User: The target is a MaoC family dehydratase from Chryseobacterium.

Target sequence: MITINSFDEYSSFVGKIIGTSDWHLVDQEQINKFAEATLDYQWIHVDKQKAESEGPFKSTIAHGYLLISLIPYLWKQIADVRNVKMEINYGIENFKFGQAVPVNSLIKLQATIKSVNNLKGTVKVIVEAKLFIKDYAKPAYVGDVVFLYHFI

Starting minibinder: MTKEEKTKKKIKDLKQSIMSVFMISPDFLDEDEREVYDLLKEQYDAKELDLKKLKKVTEKAKKVFKEEKRIVKMMNEAIKLVNELLAQ

Backbone model:
């Protein structure tokens, strides 16, 4: 985990991979809770018997949007941004899903700082989010997340 | 189960196994991976399977996707089913 105390420190990381999260287990309980929260009960996520008999990996899989929704949690394991009055999850851009994440997979977020711009006191940061699956070469997704900050 | 029902189930299970390759986005495939993807897709969509061709393509898929352990596992299952279907 790295510490970032200012706009200038953030800017010093532009173009760099700043780290990875810990491995996170995506279990069926988490998938089911996300299904309940989003009303997305598609059988491939929640019907173990059908997913095992008919699904492409003989298992349930995580919702792609569950994996995106975990970014704020996983990001906090990579970067500790300090001296902040305000932090906003402003946007997501250019996400492409690469492959499905079966239940009980371990996932890990890699963060690359793409840009840091001070827009009249609002600092806009674009972070490339690449999600890896343990024991697989291709990522689950690659995309950009946009954070806004006001530093103290 | 009848012989016809057993064969239909094996074909269903075989299609399920090769479906694993289609779960990787084409945008993430290199040239060799895309060739295998396209050949498996052709077989998946066909009215009748060409089992000898499918055996060759699933064997190639194991080599091309060697770093994707779950694809290799599913291709091993596909090859087993193809061999059973060829043996009648």
């Amino acid at each position: 985990m790295i510490t970032i105390n200012s706009f200038d420190e953030y800017s010093s990381f532009v173009g760099k991979i700043i780290g990875t999260s810990d491995w996170h287990l995506v279990d069926q309980e988490q998938i089911n809770k996300f299904a309940e929260a989003t009303l997305d009960y598609q059988w491939i996520h929640v019907d173990k018997q059908k997913a095992e008999s008919e699904g492409p990996f003989k298992s349930t899989i995580a919702h792609g949007y569950l994996l995106i929704s975990l970014i704020p949690y996983l990001w906090k394991q990579i970067a500790d941004v300090r001296n902040v009055k305000m932090e906003i999850n402003y946007g997501i851009e250019n996400f492409k899903f690469g492959q499905a994440v079966p239940v009980n997979s371990l996932i890990k977020l890699q963060a690359t700082i793409k840009s840091v711009n001070n827009l009249k006191g609002t600092v806009k940061v674009i972070v490339e989010a690449k999600l890896f699956i343990k024991d697989y070469a291709k990522p689950a997704y690659v995309g950009d997340v946009v954070f806004l900050y006001h530093f103290i | 189960m009848t012989k016809e029902e057993k064969t239909k189930k094996k074909i269903k299970d075989l299609k399920q196994s090769i479906m694993s390759v289609f779960m990787i986005s084409p945008d993430f495939l290199d040239e060799d991976e895309r060739e295998v993807y396209d050949l498996l897709k052709e077989q998946y969509d066909a009215k009748e399977l060409d089992l000898k061709k499918l055996k060759k393509v699933t064997e190639k898929a194991k080599k091309v996707f060697k770093e994707e352990k779950r694809i290799v596992k599913m291709m091993n299952e596909a090859i087993k089913l193809v061999n059973e279907l060829l043996a009648q």

Expert: All structures and effects on binding described here are computed predictions, not laboratory measurements.

User: What does p.Phe28Asp do to the binder?

Expert: Phe28, in a binder loop, rests against target Lys96, Phe97, Gly98, Pro139 and Val142, and its backbone hydrogen-bonds to Lys138. Predicted binding is far weaker with aspartate. The mutant has no reliable placement, probably because a small, charged group suits this largely nonpolar patch poorly. The starting design remains the template, the best design so far, on which each mutation is made.

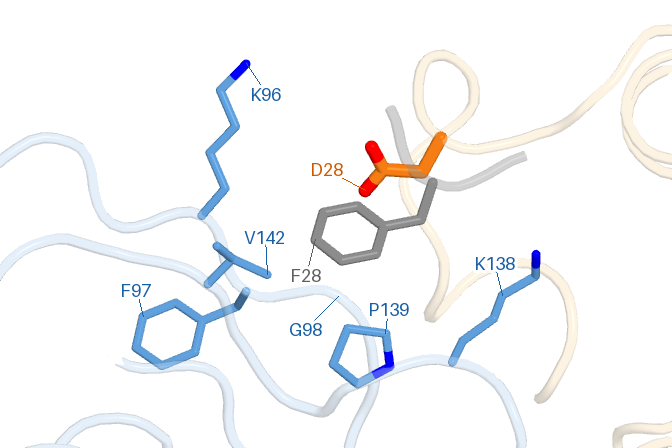
Binder p.Phe28Asp laid onto the template's pose, with the old side chain gray, the new one orange, and target residues including Phe97, Pro139 and Val142 blue. In every panel, a dashed line is a polar contact in that particular model; the text follows the consensus of the predictions, so the two can differ.

User: What about p.Gln16Arg with p.Arg70Met?

Expert: Gln16, in the binder's first helix, hydrogen-bonds to the target backbone at Glu52, Ser53 and Gly55. Arg70, in its fourth helix, leans on target Phe57 and Tyr136. The mutant scores about level with the template, which stays. Arg16 keeps the Ser53 bond but nears the like charge of target Lys58, while Met70 preserves the packing, suggesting that this contact needs no charge.

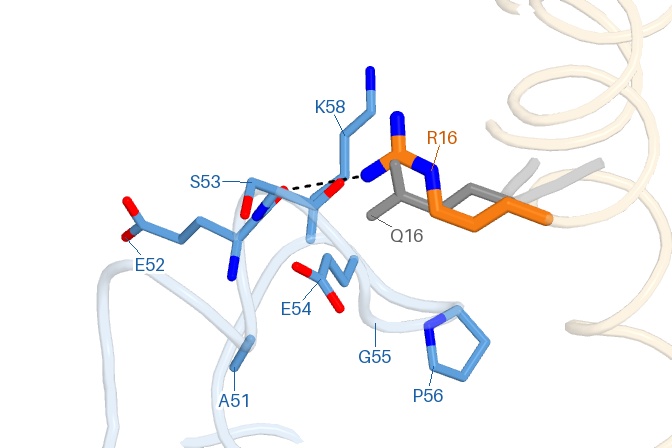
Binder p.Gln16Arg beside target Glu52, Ser53, Gly55 and Lys58.

User: And p.Gln16Lys with p.Met19Gln?

Expert: Alongside Gln16 and its bonds to the target backbone, this changes Met19, which touches target Pro56 from the next helical turn. Predicted affinity is about the same, and neither mutation is kept. Lys16 still bonds to target Ser53 and Gln19 still meets Pro56, so these long side chains seem to be adequate substitutes.

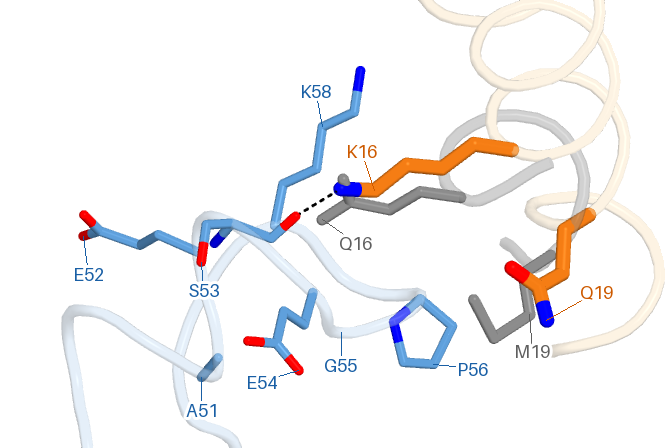
Binder p.Gln16Lys and p.Met19Gln with target Ser53, Pro56 and Lys58.

User: How does p.Asp27Gln fare?

Expert: Binder loop residue Asp27 forms a salt bridge with target Lys96. Computed binding holds steady, leaving the template as it is. Gln27 lies against Lys96, and binder Ser25 and Arg70 gain hydrogen bonds to the target. Either these compensate or the bridge contributes little.

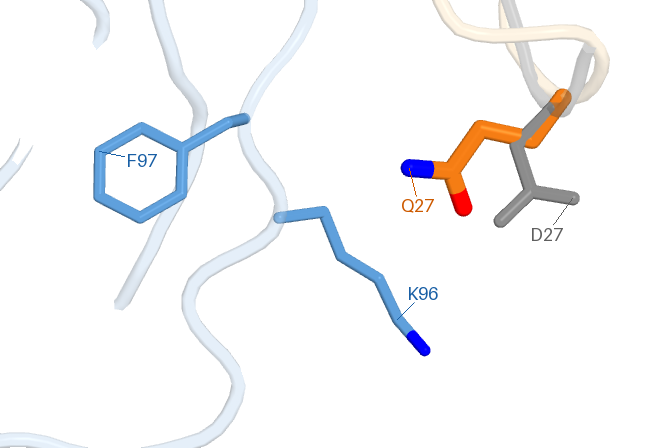
Binder p.Asp27Gln next to target Lys96 and Phe97.

User: What happens with p.Glu67Asp?

Expert: Glu67, in a binder loop, only grazes target Asp135, Tyr136 and Ala137. Predicted binding is essentially unchanged, so glutamate stays. Asp67 is just as peripheral, which probably explains the indifference.

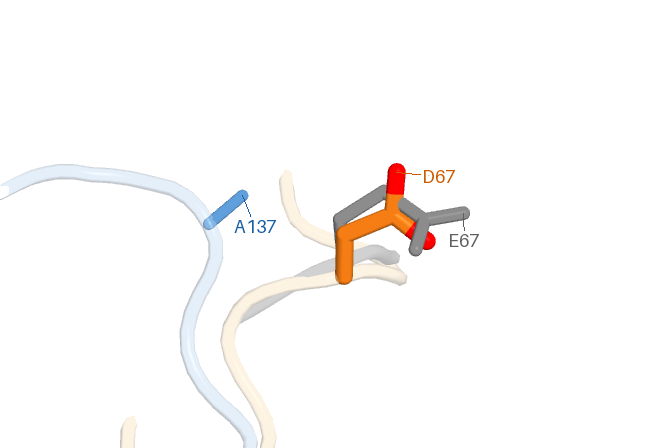
Binder p.Glu67Asp near target Ala137.

User: And p.Leu29Ile?

Expert: Binder loop residue Leu29 hardly reaches target Lys138. The swap is expected neither to help nor to hurt, and is not adopted. The chemically similar Ile29 is equally marginal, and a new hydrogen bond from binder Ser17 to target Lys58 brings no evident benefit.

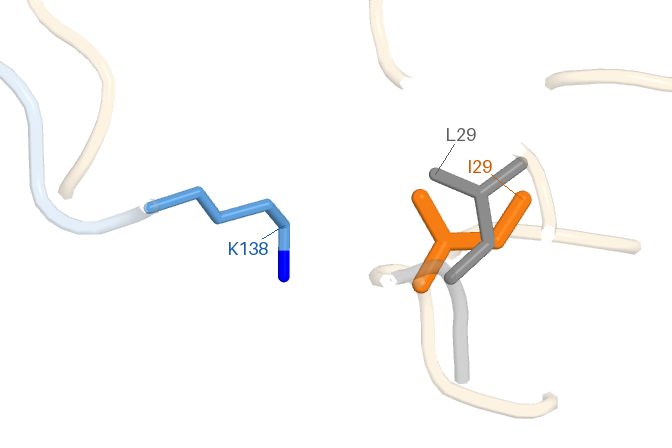
Binder p.Leu29Ile near target Lys138.

User: What does p.Phe28Val do?

Expert: It removes the binder's ring from the target patch around Phe97, Pro139 and Val142. Predicted affinity is lower, so Phe28 stays. The model cannot settle on a bound arrangement. Valine is nonpolar but small, so the patch appears to need bulk or a flat ring as well as hydrophobicity.

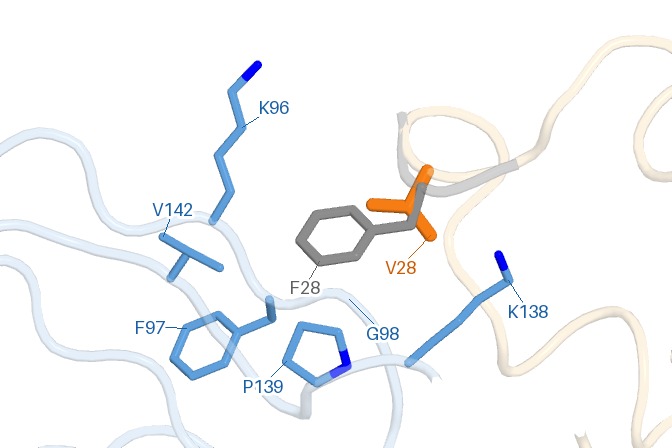
Binder p.Phe28Val with target Phe97, Gly98, Pro139 and Val142.

User: What about p.Phe28Asp together with p.Glu68Asp?

Expert: Besides Phe28 on that patch, this alters binder loop residue Glu68, which touches target Ala137 and Lys138 and hydrogen-bonds to Gln99 and the Lys138 backbone. The pair scores far below the template and is dropped. No dependable pose emerges. Since p.Phe28Asp does similar damage alone, this says little about position 68.

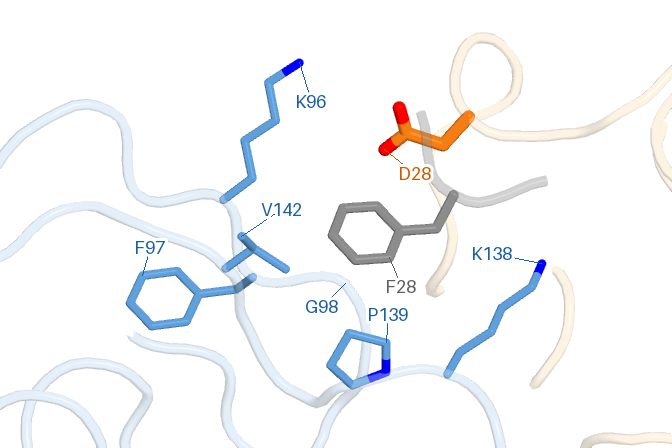
Binder p.Phe28Asp from the double mutant, with target Phe97, Pro139 and Val142.

User: How about p.Met19Val?

Expert: Binder Met19 rests on target Pro56. Computed binding hardly moves, and methionine is retained. Val19 makes no lasting contact, and binder Gln16 loses its bonds to target Glu52 and Ser53, so those interactions appear dispensable here.

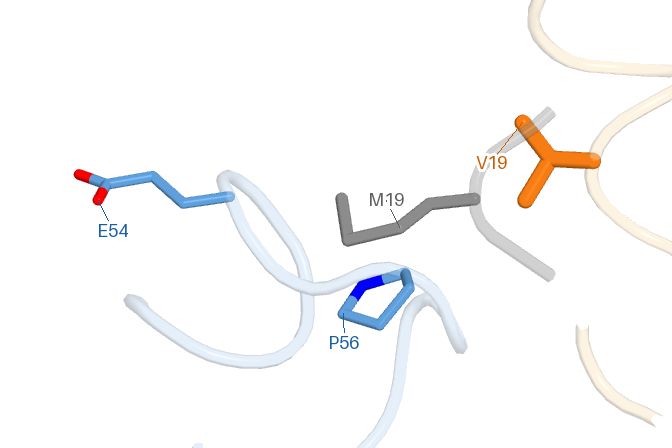
Binder p.Met19Val beside target Glu54 and Pro56.

User: What does p.Glu68Asp do alone?

Expert: Binder Glu68 reaches target Gln99, Ala137 and Lys138. With the shorter acid, predicted binding is stronger, and this mutant becomes the template. Asp68 sits against target Tyr136 and Ala137 and hydrogen-bonds to the Ala137 backbone. Binder Lys69 gains a backbone-to-backbone bond with target Asp135, and binder Arg70 bonds to Tyr136, although Gln16 loses its bonds to target Glu52 and Ser53. The shorter side chain may let this segment fit more closely along the target loop.

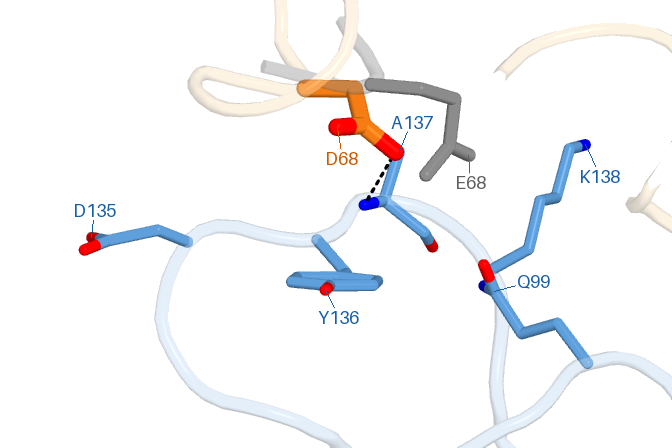
Binder p.Glu68Asp with target Gln99 and Asp135 through Lys138.

User: And p.Arg70Pro?

Expert: Binder Arg70, near the start of the fourth helix, lies against target Tyr136 and hydrogen-bonds to it. Computed binding goes up, so Pro70 joins Asp68 in the template. Proline contacts target Phe57, Asp135 and Tyr136, and binder Gln16 recovers its lost bonds. Proline is often comfortable in a helix's first turn, and may stiffen it while presenting a compact nonpolar ring to the aromatic residues.

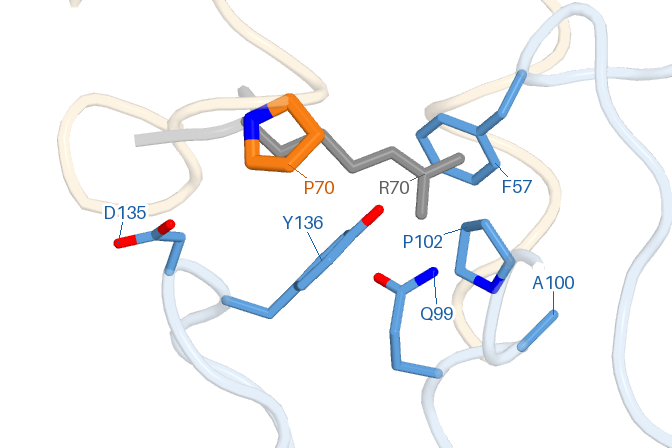
Binder p.Arg70Pro among target Phe57, Asp135 and Tyr136.

User: What is the effect of p.Asp68Asn?

Expert: Binder Asp68 touches target Tyr136 and Ala137, bonding to the latter's backbone. This mutation is expected to hurt and is not kept. Asn68 still meets Tyr136 but bonds to target Gln99 instead, and binder Ile71 leaves target Phe57. Considering glutamate too, the position seems to prefer a side chain both short and acidic, perhaps to accept that backbone hydrogen bond.

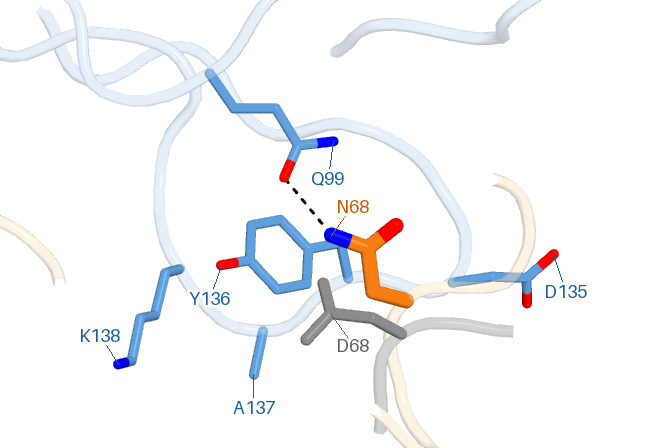
Binder p.Asp68Asn with target Gln99, Tyr136 and Ala137.

User: How does p.Met23Leu compare?

Expert: Met23, in the binder's first helix, contacts target Pro56, Phe57 and Ala100 and shares a backbone hydrogen bond with Ala100. The mutant scores below the template, so methionine stays. Leu23 keeps the same contacts, which leaves the drop unexplained, though a branched side chain may fit less snugly.

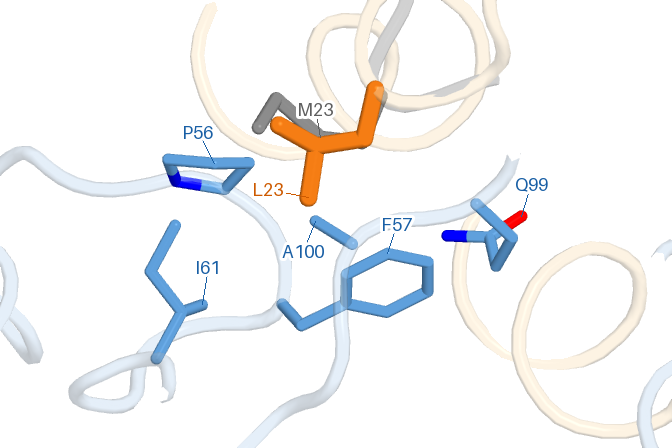
Binder p.Met23Leu among target Pro56, Phe57 and Ala100.

User: What about p.Gln16Asn?

Expert: Binder Gln16 bonds to the target backbone at Glu52, Ser53 and Gly55. Predicted affinity is much lower, and the template stands. Asn16 has no stable contact, binder Ser20 loses target Phe57, and binder Met23 loses target Ala100, although Asp27 regains its bridge to target Lys96. Asparagine has the same amide on a shorter arm, whereas arginine and lysine are tolerated in the earlier pairs, so reach probably matters.

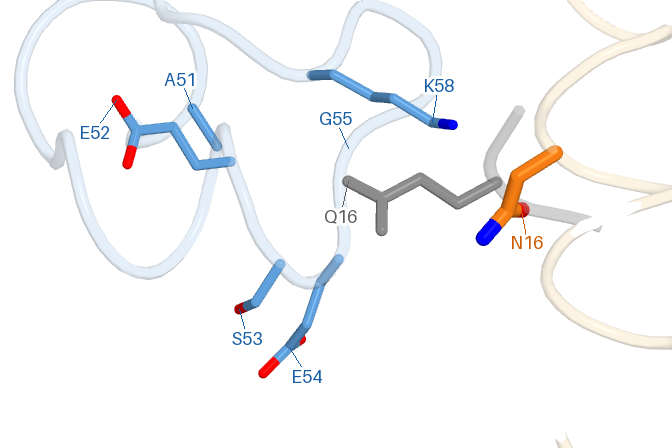
Binder p.Gln16Asn beside target Glu52, Ser53 and Gly55.

User: And p.Ser17Asn with p.Met74Phe?

Expert: Ser17, in the binder's first helix, only brushes target Lys58, while Met74, in the fourth, touches target Phe57. Predicted affinity is higher, and both mutations enter the template. Asn17 hydrogen-bonds to Lys58, and Phe74 lies against Phe57 and Lys58. Binder Pro70 and Ile71 give up Phe57, and binder Phe28 loses its backbone bond to target Lys138. The new hydrogen bond, the aromatic packing or both may be responsible, as neither mutation is isolated.

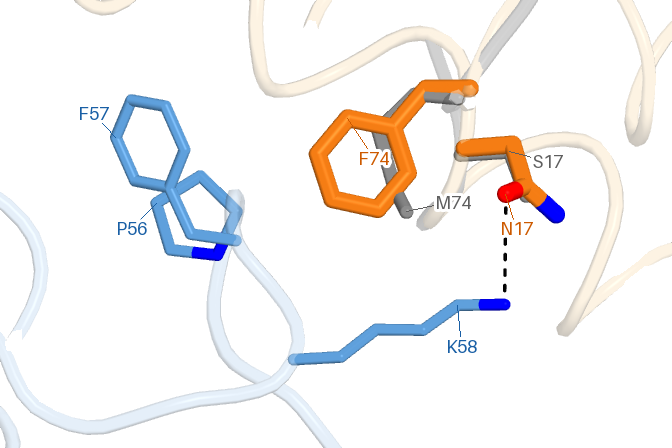
Binder p.Met74Phe and p.Ser17Asn with target Pro56, Phe57 and Lys58.

User: What happens with p.Lys12Phe and p.Ile24Met?

Expert: Lys12, in the binder's first helix, scarcely meets target Ser53, and binder loop residue Ile24 rests on target Lys138. Computed binding goes down sharply, so both mutations are discarded. Phe12 remains peripheral, while Met24 adds target Gln99. Binder Glu67 and Asp68 gain polar contacts with target Ala137 and Lys138, respectively, but binder Ser20 and Met23 lose target Phe57 and Ala100. The first helix may be unseated, though which mutation does this is unclear.

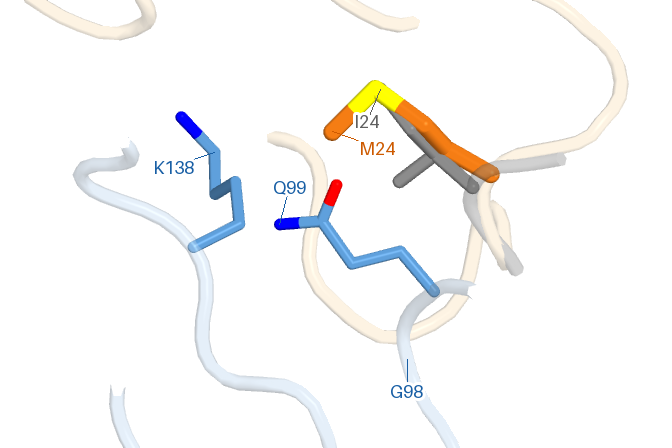
Binder p.Ile24Met near target Gly98, Gln99 and Lys138.

User: How about p.Gln16Gly with p.Lys69Arg?

Expert: Binder Gln16 holds the target backbone around Ser53, and Lys69, in the binder's fourth helix, makes a salt bridge and a backbone bond with target Asp135. Predicted binding is much weaker, and the template is unchanged. Arg69 preserves the lysine's contacts, but Gly16 merely skims target Pro56, and binder Ser20 and Met23 again lose target Phe57 and Ala100. The resemblance to p.Gln16Asn makes glycine, which lacks a side chain and tends to destabilize helices, the likelier cause.

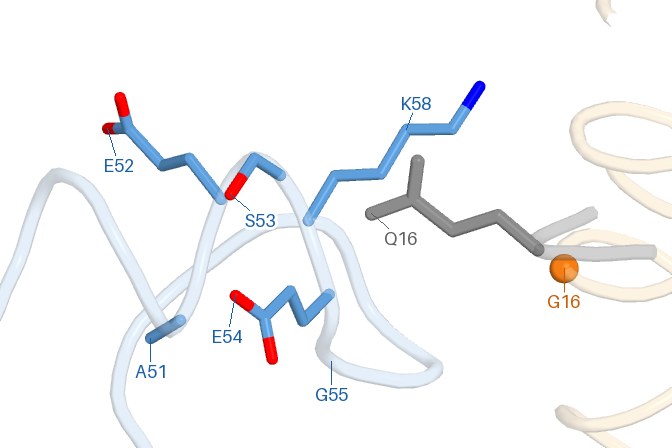
Binder p.Gln16Gly beside target Glu52, Ser53, Gly55 and Lys58.

User: What does p.Glu33Arg do?

Expert: Glu33, in the binder's second helix, forms a salt bridge with target Lys138. Reversing the charge is expected to hurt greatly, so glutamate stays. Arg33 finds no steady partner, although binder Phe28 gains contact with Lys138. The likely cost is losing the bridge and placing a positive charge near that lysine.

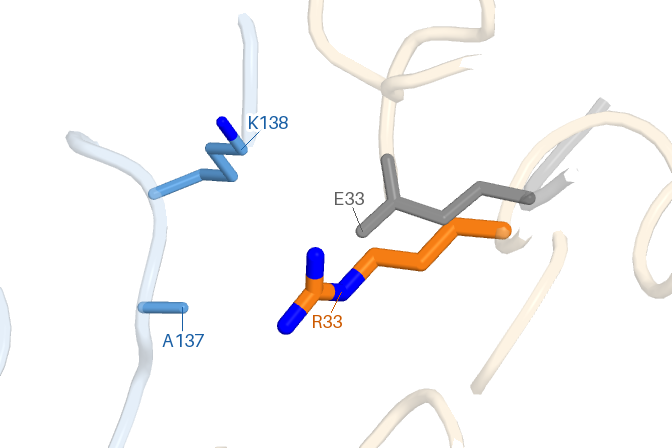
Binder p.Glu33Arg near target Ala137 and Lys138.

User: And p.Leu29Glu with p.Asp68Val?

Expert: Binder Leu29 lies at the fringe of target Lys138, and binder Asp68 bonds to the backbone of target Ala137. The mutant scores far below the template and is set aside. Its placement is too uncertain to assign contacts. Valine's side chain cannot make the aspartate's hydrogen bond, a plausible cause, but Glu29 may also contribute.

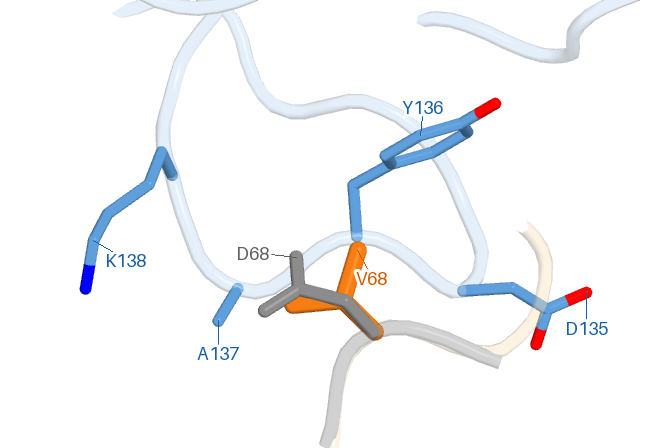
Binder p.Asp68Val laid onto the template's pose, with target Asp135 through Lys138.

User: Which design is best overall?

Expert: It is the template carrying p.Ser17Asn, p.Glu68Asp, p.Arg70Pro and p.Met74Phe. Its predicted binding is far stronger than the starting design's, and its interface is modelled with confidence.

Final sequence: MTKEEKTKKKIKDLKQNIMSVFMISPDFLDEDEREVYDLLKEQYDAKELDLKKLKKVTEKAKKVFKEDKPIVKFMNEAIKLVNELLAQ

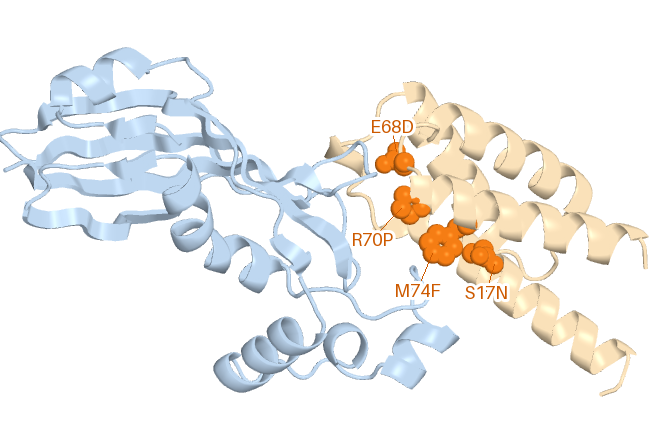
The whole final complex, with the target pale blue, the binder pale orange and the side chains that differ from the start as orange spheres.

User: What does this target want from a binder?

Expert: The predictions favor nonpolar packing combined with hydrogen bonds to the target's exposed backbone. Binder position 28 does best with a large aromatic ring against target Phe97, Pro139 and Val142, and position 23 with flexible methionine against target Pro56, Phe57 and Ala100. Position 16 calls for a polar side chain long enough to reach the target backbone near Ser53.

Along the target loop from Asp135 to Lys138, the favored binder residues are aspartate at 68 for the Ala137 backbone, proline at 70 against Tyr136, and glutamate at 33 opposite Lys138. Binder Asn17 and Phe74 are favored as a pair around target Phe57 and Lys58. Binder positions 19, 27, 29 and 67 tolerate the single mutations tried.

The predictions argue against small or charged residues at 28, short ones at 16, leucine at 23, a positive charge at 33, neutral replacements at 68, and Phe12 combined with Met24. Even conservative swaps deserve care, since shortening a side chain by one carbon raises predicted affinity at 68 and sharply lowers it at 16.